Student: The target is a single-stranded DNA-binding protein from an uncultured Caudovirales phage.

Target sequence: MAFKFNPNAAEDRKYVSKAGTYTATVQASKQDYLPPRADLYARITFVTSEGETVFGDLFAKPDKNGGHERLEQFLAATASDEEIKEYVAGGELEVDESFLERILARAKGRTLKVRVTERKYTKKDGTEGVAYQASFFTRLPGGPAANPF

Starting minibinder: MEFYDKLSEEEKKFANFQLQMFLEAFKEDNGREPTVEDLEKTKKKNPNWNEKYFMVIKEYLKSKQ

This is the structural model for those sequences.
Amino acid sequence: MAFKFNPNAAEDRKYVSKAGTYTATVQASKQDYLPPRADLYARITFVTSEGETVFGDLFAKPDKNGGHERLEQFLAATASDEEIKEYVAGGELEVDESFLERILARAKGRTLKVRVTERKYTKKDGTEGVAYQASFFTRLPGGPAANPF
Amino acid sequence: MEFYDKLSEEEKKFANFQLQMFLEAFKEDNGREPTVEDLEKTKKKNPNWNEKYFMVIKEYLKSKQ
């Protein structure tokens, strides 16, 4: 029996609505650019152990401190021991589309700790809106390949 | 926002992210909030920019003017 895939089947997804630390799996990612500067970034879809979705972002551009703190946390949290040796052996890492594609393909299906933070913003009607984002990453004690269930 | 309300929940989250990052980057670079004219100039420089995100940002800026 054949069926036609319904791409909207997951439209009723439950999203993380409380700041905190979660065990999560990398479900998907998408690269894009951010006008006006056209900065390259990758948006990562995380699914927590409780089945909730939250997004995190990795930027190719250095952060305001001149480093790649969030990217380094993500690599440390999701890379195998052999991949870590590869990154170390490579010296300086060029963060471009190819690099982001490679690290995200490796991370897909792996688990880590994510810290979800609250981002408040002013809506057009003057009231306060709240967004949640995966902002910090930590390696699980058993490493990134563990299935949390 | 008529256009925004028609987006899927995932699309709304992406559009909101694009909006916030656009506003932050513009303010950092220019020391002021963007106008609709500024957005149109940005669209010209980025012709492959996702139309849905552009439209959401345009609706937002119009509501502030």
């Amino acid at each position: 029996m054949a069926f036609k895939f319904n791409p909207n089947a997951a439209e009723d997804r439950k999203y993380v609505s409380k700041a905190g630390t979660y065990t999560a799996t990398v479900q998907a990612s998408k690269q894009d650019y951010l006008p006006p500067r056209a900065d390259l970034y990758a948006r990562i879809t995380f699914v927590t152990s409780e089945g909730e979705t939250v997004f995190g972002d990795l930027f190719a551009k250095p952060d305001k401190n001149g480093g790649h703190e969030r990217l380094e946390q993500f690599l440390a949290a999701t890379a195998s021991d052999e991949e870590i040796k590869e990154y170390v052996a490579g010296g300086e890492l060029e963060v471009d589309e190819s690099f982001l594609e490679r690290i995200l393909a490796r991370a897909k299906g792996r688990t880590l700790k994510v810290r979800v933070t609250e981002r408040k913003y002013t809506k057009k009607d003057g009231t306060e809106g709240v967004a949640y984002q995966a902002s910090f990453f930590t390696r699980l004690p058993g490493g990134p390949a563990a299935n949390p269930f | 926002m008529e256009f925004y309300d028609k987006l899927s929940e995932e699309e709304k989250k992406f559009a909101n992210f694009q909006l916030q990052m656009f506003l932050e980057a513009f303010k950092e670079d220019n020391g002021r909030e963007p106008t609709v004219e500024d957005l149109e100039k940005t669209k010209k420089k980025n012709p492959n920019w996702n139309e849905k995100y552009f439209m959401v940002i345009k609706e937002y800026l119009k509501s502030k003017q």

Tutor: All structures and outcomes here are computed, so real binding may differ.

Student: What happens with lysine in place of the binder's Glu10 and aspartate in place of Glu24?

Tutor: This mutant comes out behind in the prediction, with no reliable pose. Both sit in helix 2, where Glu10 grazes the target's Tyr15 and Phe55, and Glu24 forms a salt bridge with its Arg119. Aspartate may be too short for that bridge, though the charge reversal could also matter.

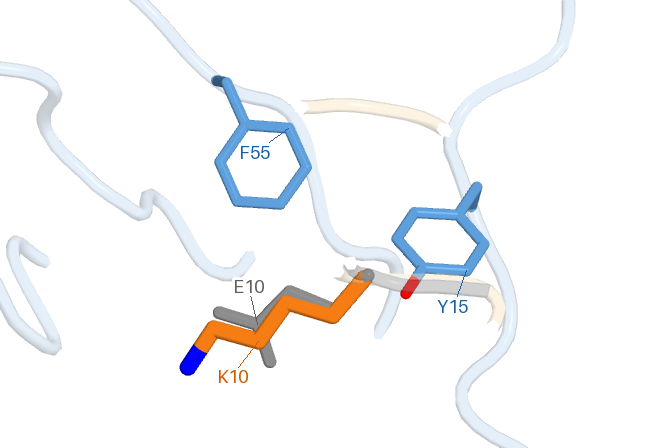
Lysine in place of Glu10, overlaid on the parent's pose near Tyr15 and Phe55, with old side chains gray, new orange and target residues blue. Only one of the repeated predictions is pictured each time, with dashes for its possible hydrogen bonds; only those that persist from model to model count as bonds in the text.

Student: Leucine in place of Phe17, with valine in place of Phe26?

Tutor: It is predicted to bind more weakly, and its placement is uncertain. In helix 2, Phe17 rests against the target's Leu34, Tyr41, Arg43 and Asp57, while Phe26 only brushes Pro36. Leucine may cover less of that patch, but valine could also loosen the binder's fold.

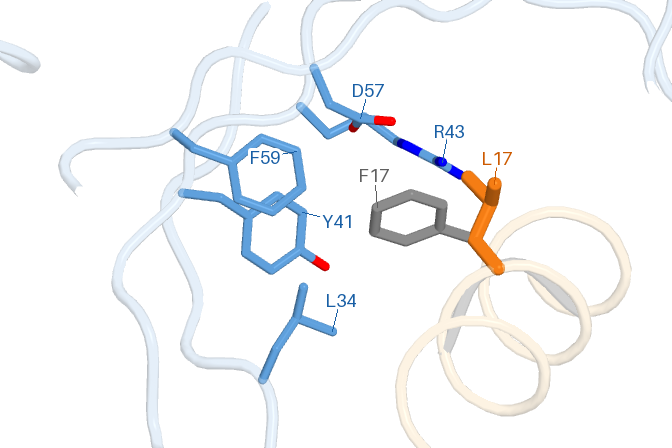
Leucine in place of Phe17, overlaid on the parent's pose by target Leu34, Tyr41, Arg43 and Asp57.

Student: Threonine in place of Ser8?

Tutor: That is predicted to be beneficial, making this the parent for further mutations. The loop serine skims the target's Glu11, and threonine makes no lasting contact. The binder's Gln20 gains a hydrogen bond to target Arg119, so the benefit may be indirect.

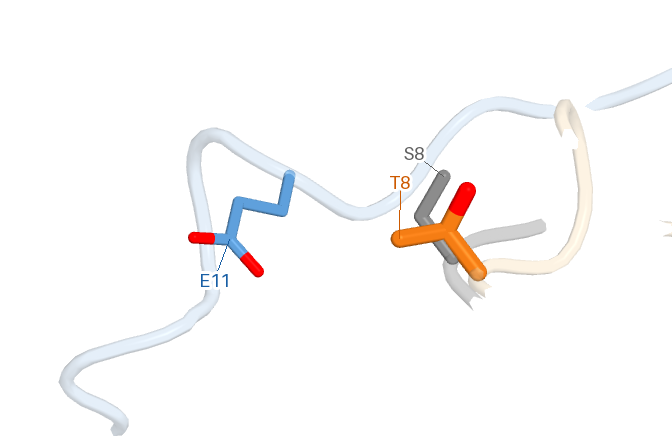
Threonine in place of Ser8, near target Glu11.

Student: Tryptophan in place of Glu10, plus leucine in place of Phe22?

Tutor: The pair falls far behind in the prediction, with no dependable pose. In the parent, Glu10 pairs with the target's Arg13 and touches Phe55, while Phe22, also in helix 2, lies against Pro36. Removing either the charge or the ring could be costly.

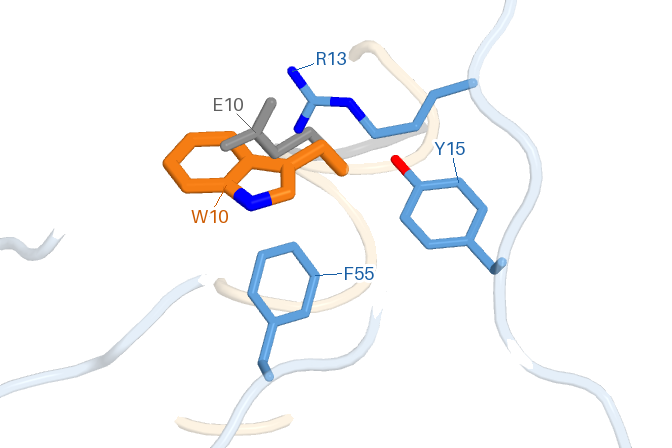
Tryptophan in place of Glu10, overlaid on the parent's pose beside target Arg13, Tyr15 and Phe55.

Student: Methionine in place of Gln18 and leucine in place of Glu28?

Tutor: These are predicted to diminish binding sharply, leaving the pose unresolved. From helix 2, Gln18 hydrogen-bonds to the target's Tyr41 and Tyr33 backbone, and Glu28 forms a salt bridge with Arg37. Nonpolar replacements cannot supply those interactions.

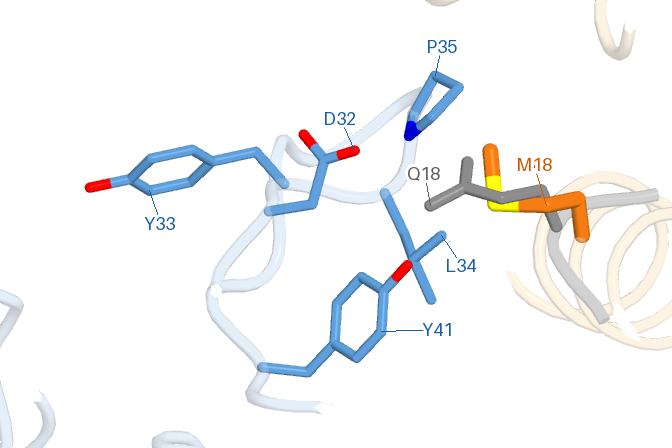
Methionine in place of Gln18, with target Tyr33, Leu34 and Tyr41.

Student: Threonine in place of Phe14?

Tutor: It comes out far ahead in the prediction and becomes the parent. This helix 2 phenylalanine leans on the target's Arg43 and Phe55, whereas threonine hydrogen-bonds to Arg43. The binder's Phe17 also reaches target Phe59, suggesting that a small polar group lets the helix seat better.

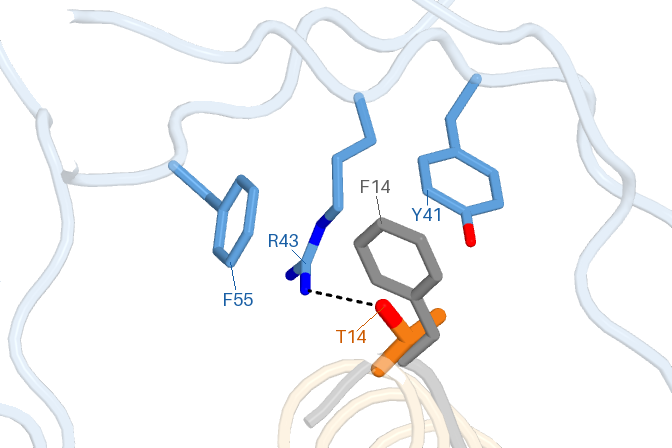
Threonine in place of Phe14, with target Tyr41, Arg43 and Phe55.

Student: Glutamate in place of Ala25, and valine in place of Trp49?

Tutor: Together they are predicted to be deleterious. In helix 2, glutamate keeps alanine's contacts with the target's Pro36 and Arg37 and adds salt bridges to Arg37 and Lys61, but approaches the negative Asp39. Valine largely gives up the loop tryptophan's hold on target Pro35. Repulsion or lost packing may outweigh the bridges.

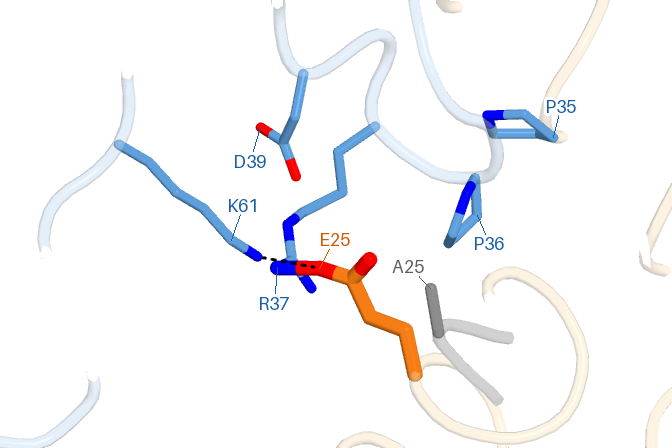
Glutamate in place of Ala25, with target Pro36, Arg37, Asp39 and Lys61.

Student: Arginine in place of Lys13, with isoleucine in place of Thr42?

Tutor: This mutant is predicted to bind more tightly and takes over as parent. Arginine, in helix 2, still lies against the target's Tyr15 and Phe55; isoleucine, in helix 3, still meets Pro36. The binder's Phe22 adds target Pro35. Arginine's flat end suits aromatic rings and isoleucine suits proline, so either could help.

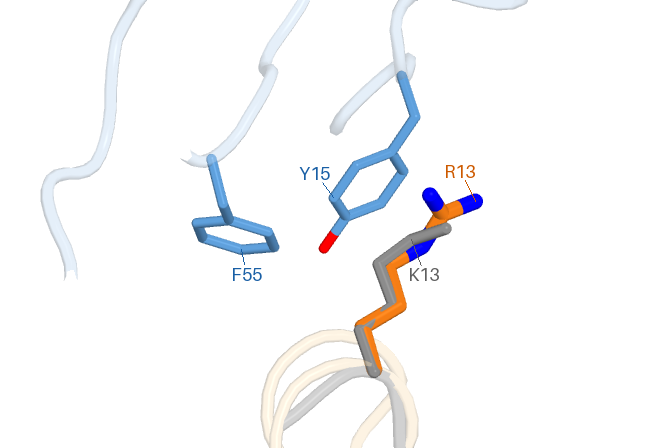
Arginine in place of Lys13, with target Tyr15 and Phe55.

Student: Isoleucine in place of Ala25 and glycine in place of Glu28?

Tutor: The prediction puts this behind the parent. Isoleucine keeps alanine's partners, but glycine forfeits the bridge to target Arg37 and may destabilize helix 2. The binder's Phe17 also slips off the target's Leu34 and Phe59.

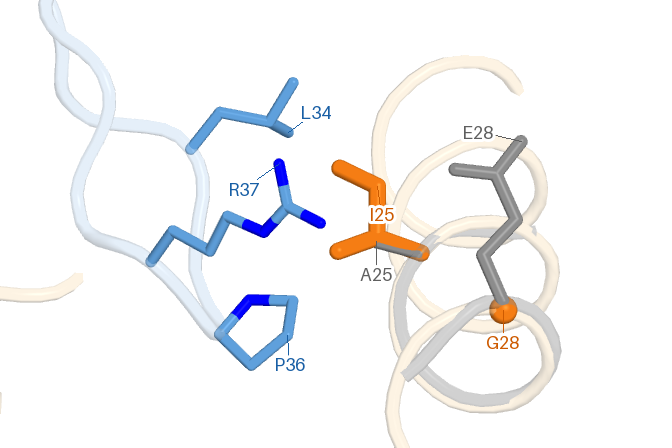
Isoleucine in place of Ala25 and glycine in place of Glu28, with target Leu34, Pro36 and Arg37.

Student: Tryptophan in place of Glu9?

Tutor: It is predicted to bind much more weakly. Either residue touches the target's Tyr15 from helix 2, but the binder's Arg13 now leaves Tyr15 and hydrogen-bonds to the backbone of target Tyr132. The bulky ring may displace it.

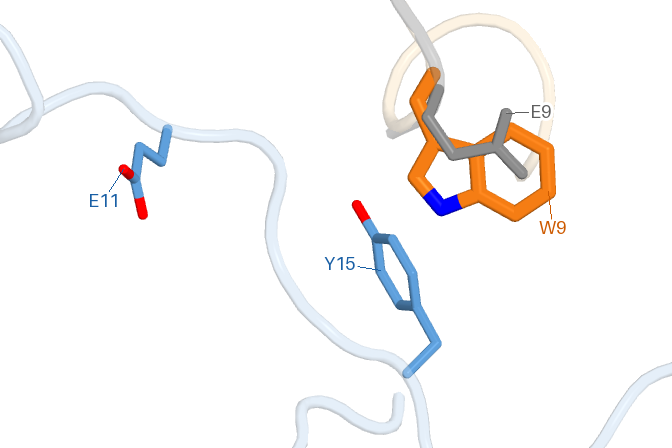
Tryptophan in place of Glu9, with target Glu11 and Tyr15.

Student: Tyrosine in place of Asn16, and histidine in place of Phe17?

Tutor: That is predicted to be strongly deleterious, and no trustworthy pose emerges. Asn16, in helix 2, only skims the target's Tyr121. Histidine is smaller and more polar than Phe17 and may fit poorly against target Leu34 and Tyr41, although tyrosine could contribute too.

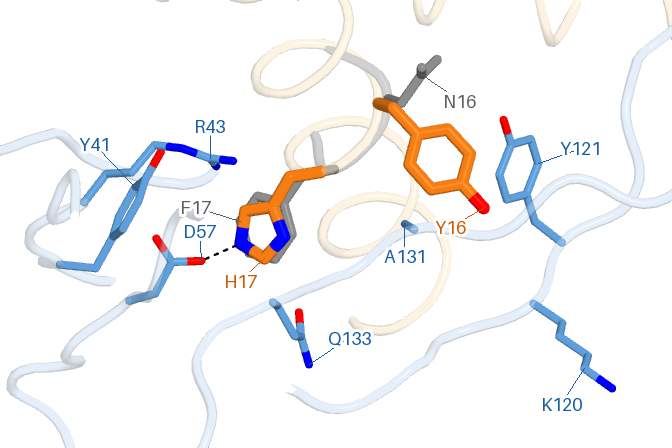
Tyrosine in place of Asn16 and histidine in place of Phe17, with target Tyr41, Arg43, Asp57 and Tyr121.

Student: Alanine in place of Asn46?

Tutor: This is predicted to diminish binding. The loop asparagine rests on the target's Pro35, which alanine seems too short to hold. The binder's Asn48 picks up target Tyr33, but its Ala25 loses target Arg37.

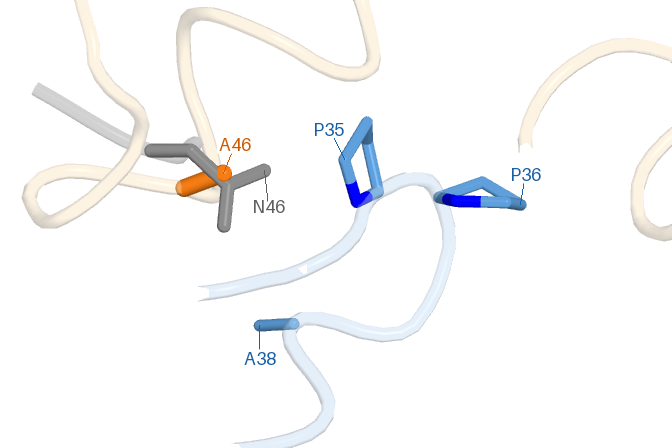
Alanine in place of Asn46, with target Pro35, Pro36 and Ala38.

Student: Tryptophan in place of Met21?

Tutor: It comes out behind in the prediction. From helix 2, tryptophan keeps methionine's contact with the target's Leu34 and adds Phe59, but the binder's Gln18 loses its bond to the target's Tyr33 backbone. The added packing apparently does not compensate.

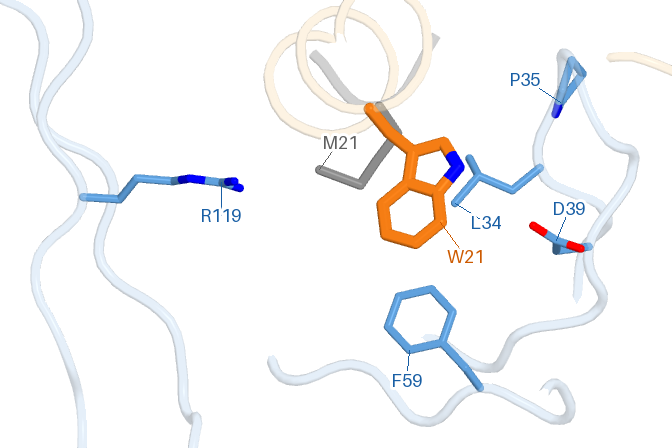
Tryptophan in place of Met21, with target Leu34, Asp39 and Phe59.

Student: Histidine in place of Phe17, now with valine in place of Ala25?

Tutor: Much weaker binding is predicted, without a settled pose. Valine could disturb alanine's fit against the target's Pro36 and Arg37. Still, every mutant lacking Phe17 fares poorly, which suggests that its ring matters, though none changes it alone.

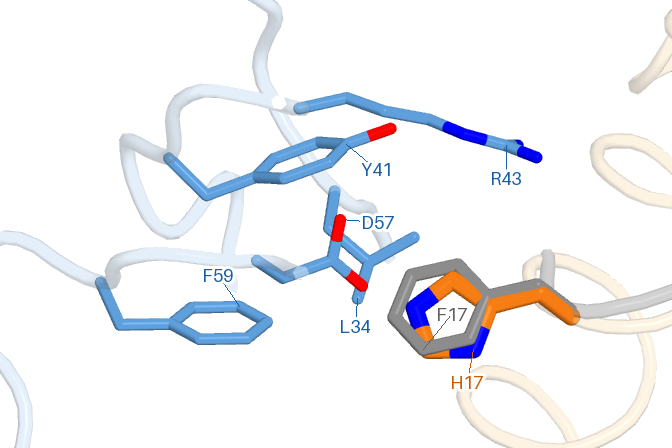
Histidine in place of Phe17, with target Leu34, Tyr41, Arg43, Asp57 and Phe59.

Student: Phenylalanine in place of Gln18, with valine in place of Phe22?

Tutor: The mutant lands far behind in the prediction, its pose uncertain. Phenylalanine cannot make glutamine's hydrogen bonds to the target's Tyr33 backbone and Tyr41, and valine probably covers less of Pro35 and Pro36.

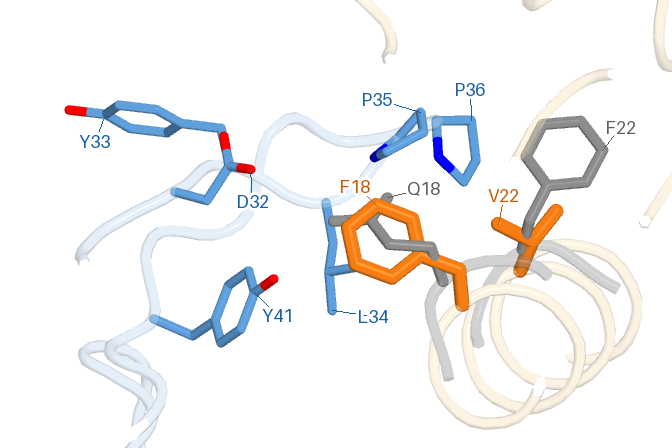
Phenylalanine in place of Gln18 and valine in place of Phe22, with target Tyr33, Pro35, Pro36 and Tyr41.

Student: Tyrosine in place of Met21, and phenylalanine in place of Trp49?

Tutor: These are predicted to boost binding, and both are kept. Tyrosine meets the target's Leu34 and Phe59, as tryptophan does there, but also hydrogen-bonds to Asp39 and Lys61. Phe49 extends the loop's contact from target Pro35 to Tyr33, Leu34 and Ala38. The binder's Gln18 trades the Tyr33 backbone for target Asp32. Either mutation could account for the gain.

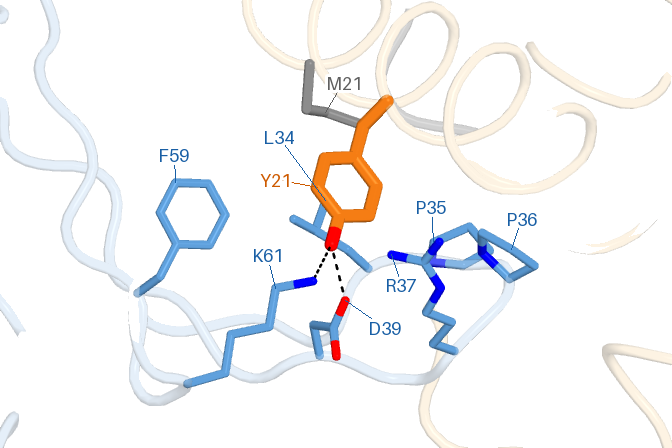
Tyrosine in place of Met21, with target Leu34, Asp39, Phe59 and Lys61.

Student: Phenylalanine in place of Gln20?

Tutor: It is predicted to be highly deleterious. This helix 2 glutamine lies against the target's Tyr121, whereas phenylalanine leans on Arg119. The binder's Tyr21 shifts from target Phe59 toward Pro35 and Pro36, so the ring may unsettle its neighbor.

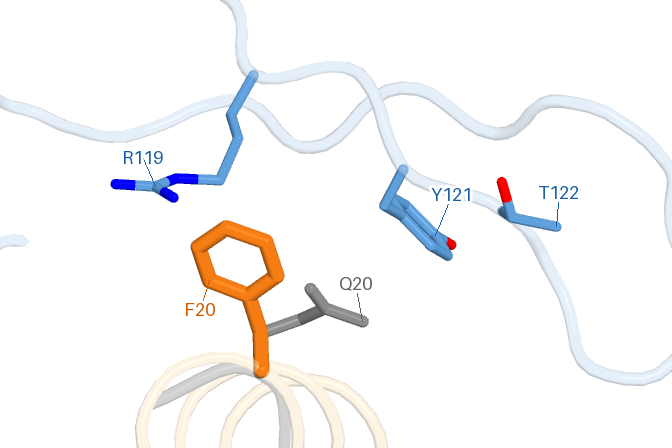
Phenylalanine in place of Gln20, with target Arg119, Tyr121 and Thr122.

Student: Which design is best overall?

Tutor: The one carrying Thr8, Arg13, Thr14, Tyr21, Ile42 and Phe49, which comes out far ahead of the start in the prediction.

Final sequence: MEFYDKLTEEEKRTANFQLQYFLEAFKEDNGREPTVEDLEKIKKKNPNFNEKYFMVIKEYLKSKQ

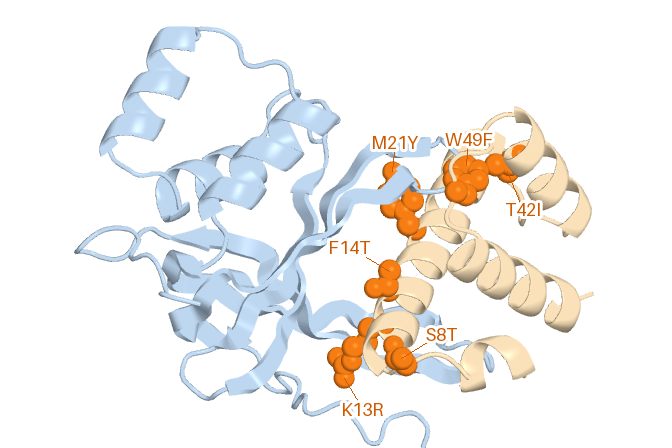
The final complex, with the target pale blue, the binder pale orange and changed side chains as orange spheres.

Student: What does this target want from a binder?

Tutor: The predictions favor an interface carried by helix 2, with aromatic rings on hydrophobic patches: Phe17 against the target's Leu34 and Tyr41, and Phe22 against its Pro35 and Pro36. Ile42 and Phe49 add nonpolar cover along that proline-containing stretch, and Arg13 lies on the target's Tyr15 and Phe55.

They also favor well-placed polar groups: a small hydrogen-bonding residue at 14 for target Arg43, glutamine at 18 for Asp32 and Tyr41, and tyrosine at 21 for Asp39 and Lys61. Glutamates at 10, 24 and 28 face the target's Arg13, Arg119 and Arg37. Positions changed only in pairs remain less certain.

Avoid tryptophan at 9 or 21, phenylalanine at 14 or 20, and alanine at 46. More tentatively, keep position 25 small, and avoid shrinking the rings at 17 and 22 or removing the salt bridges.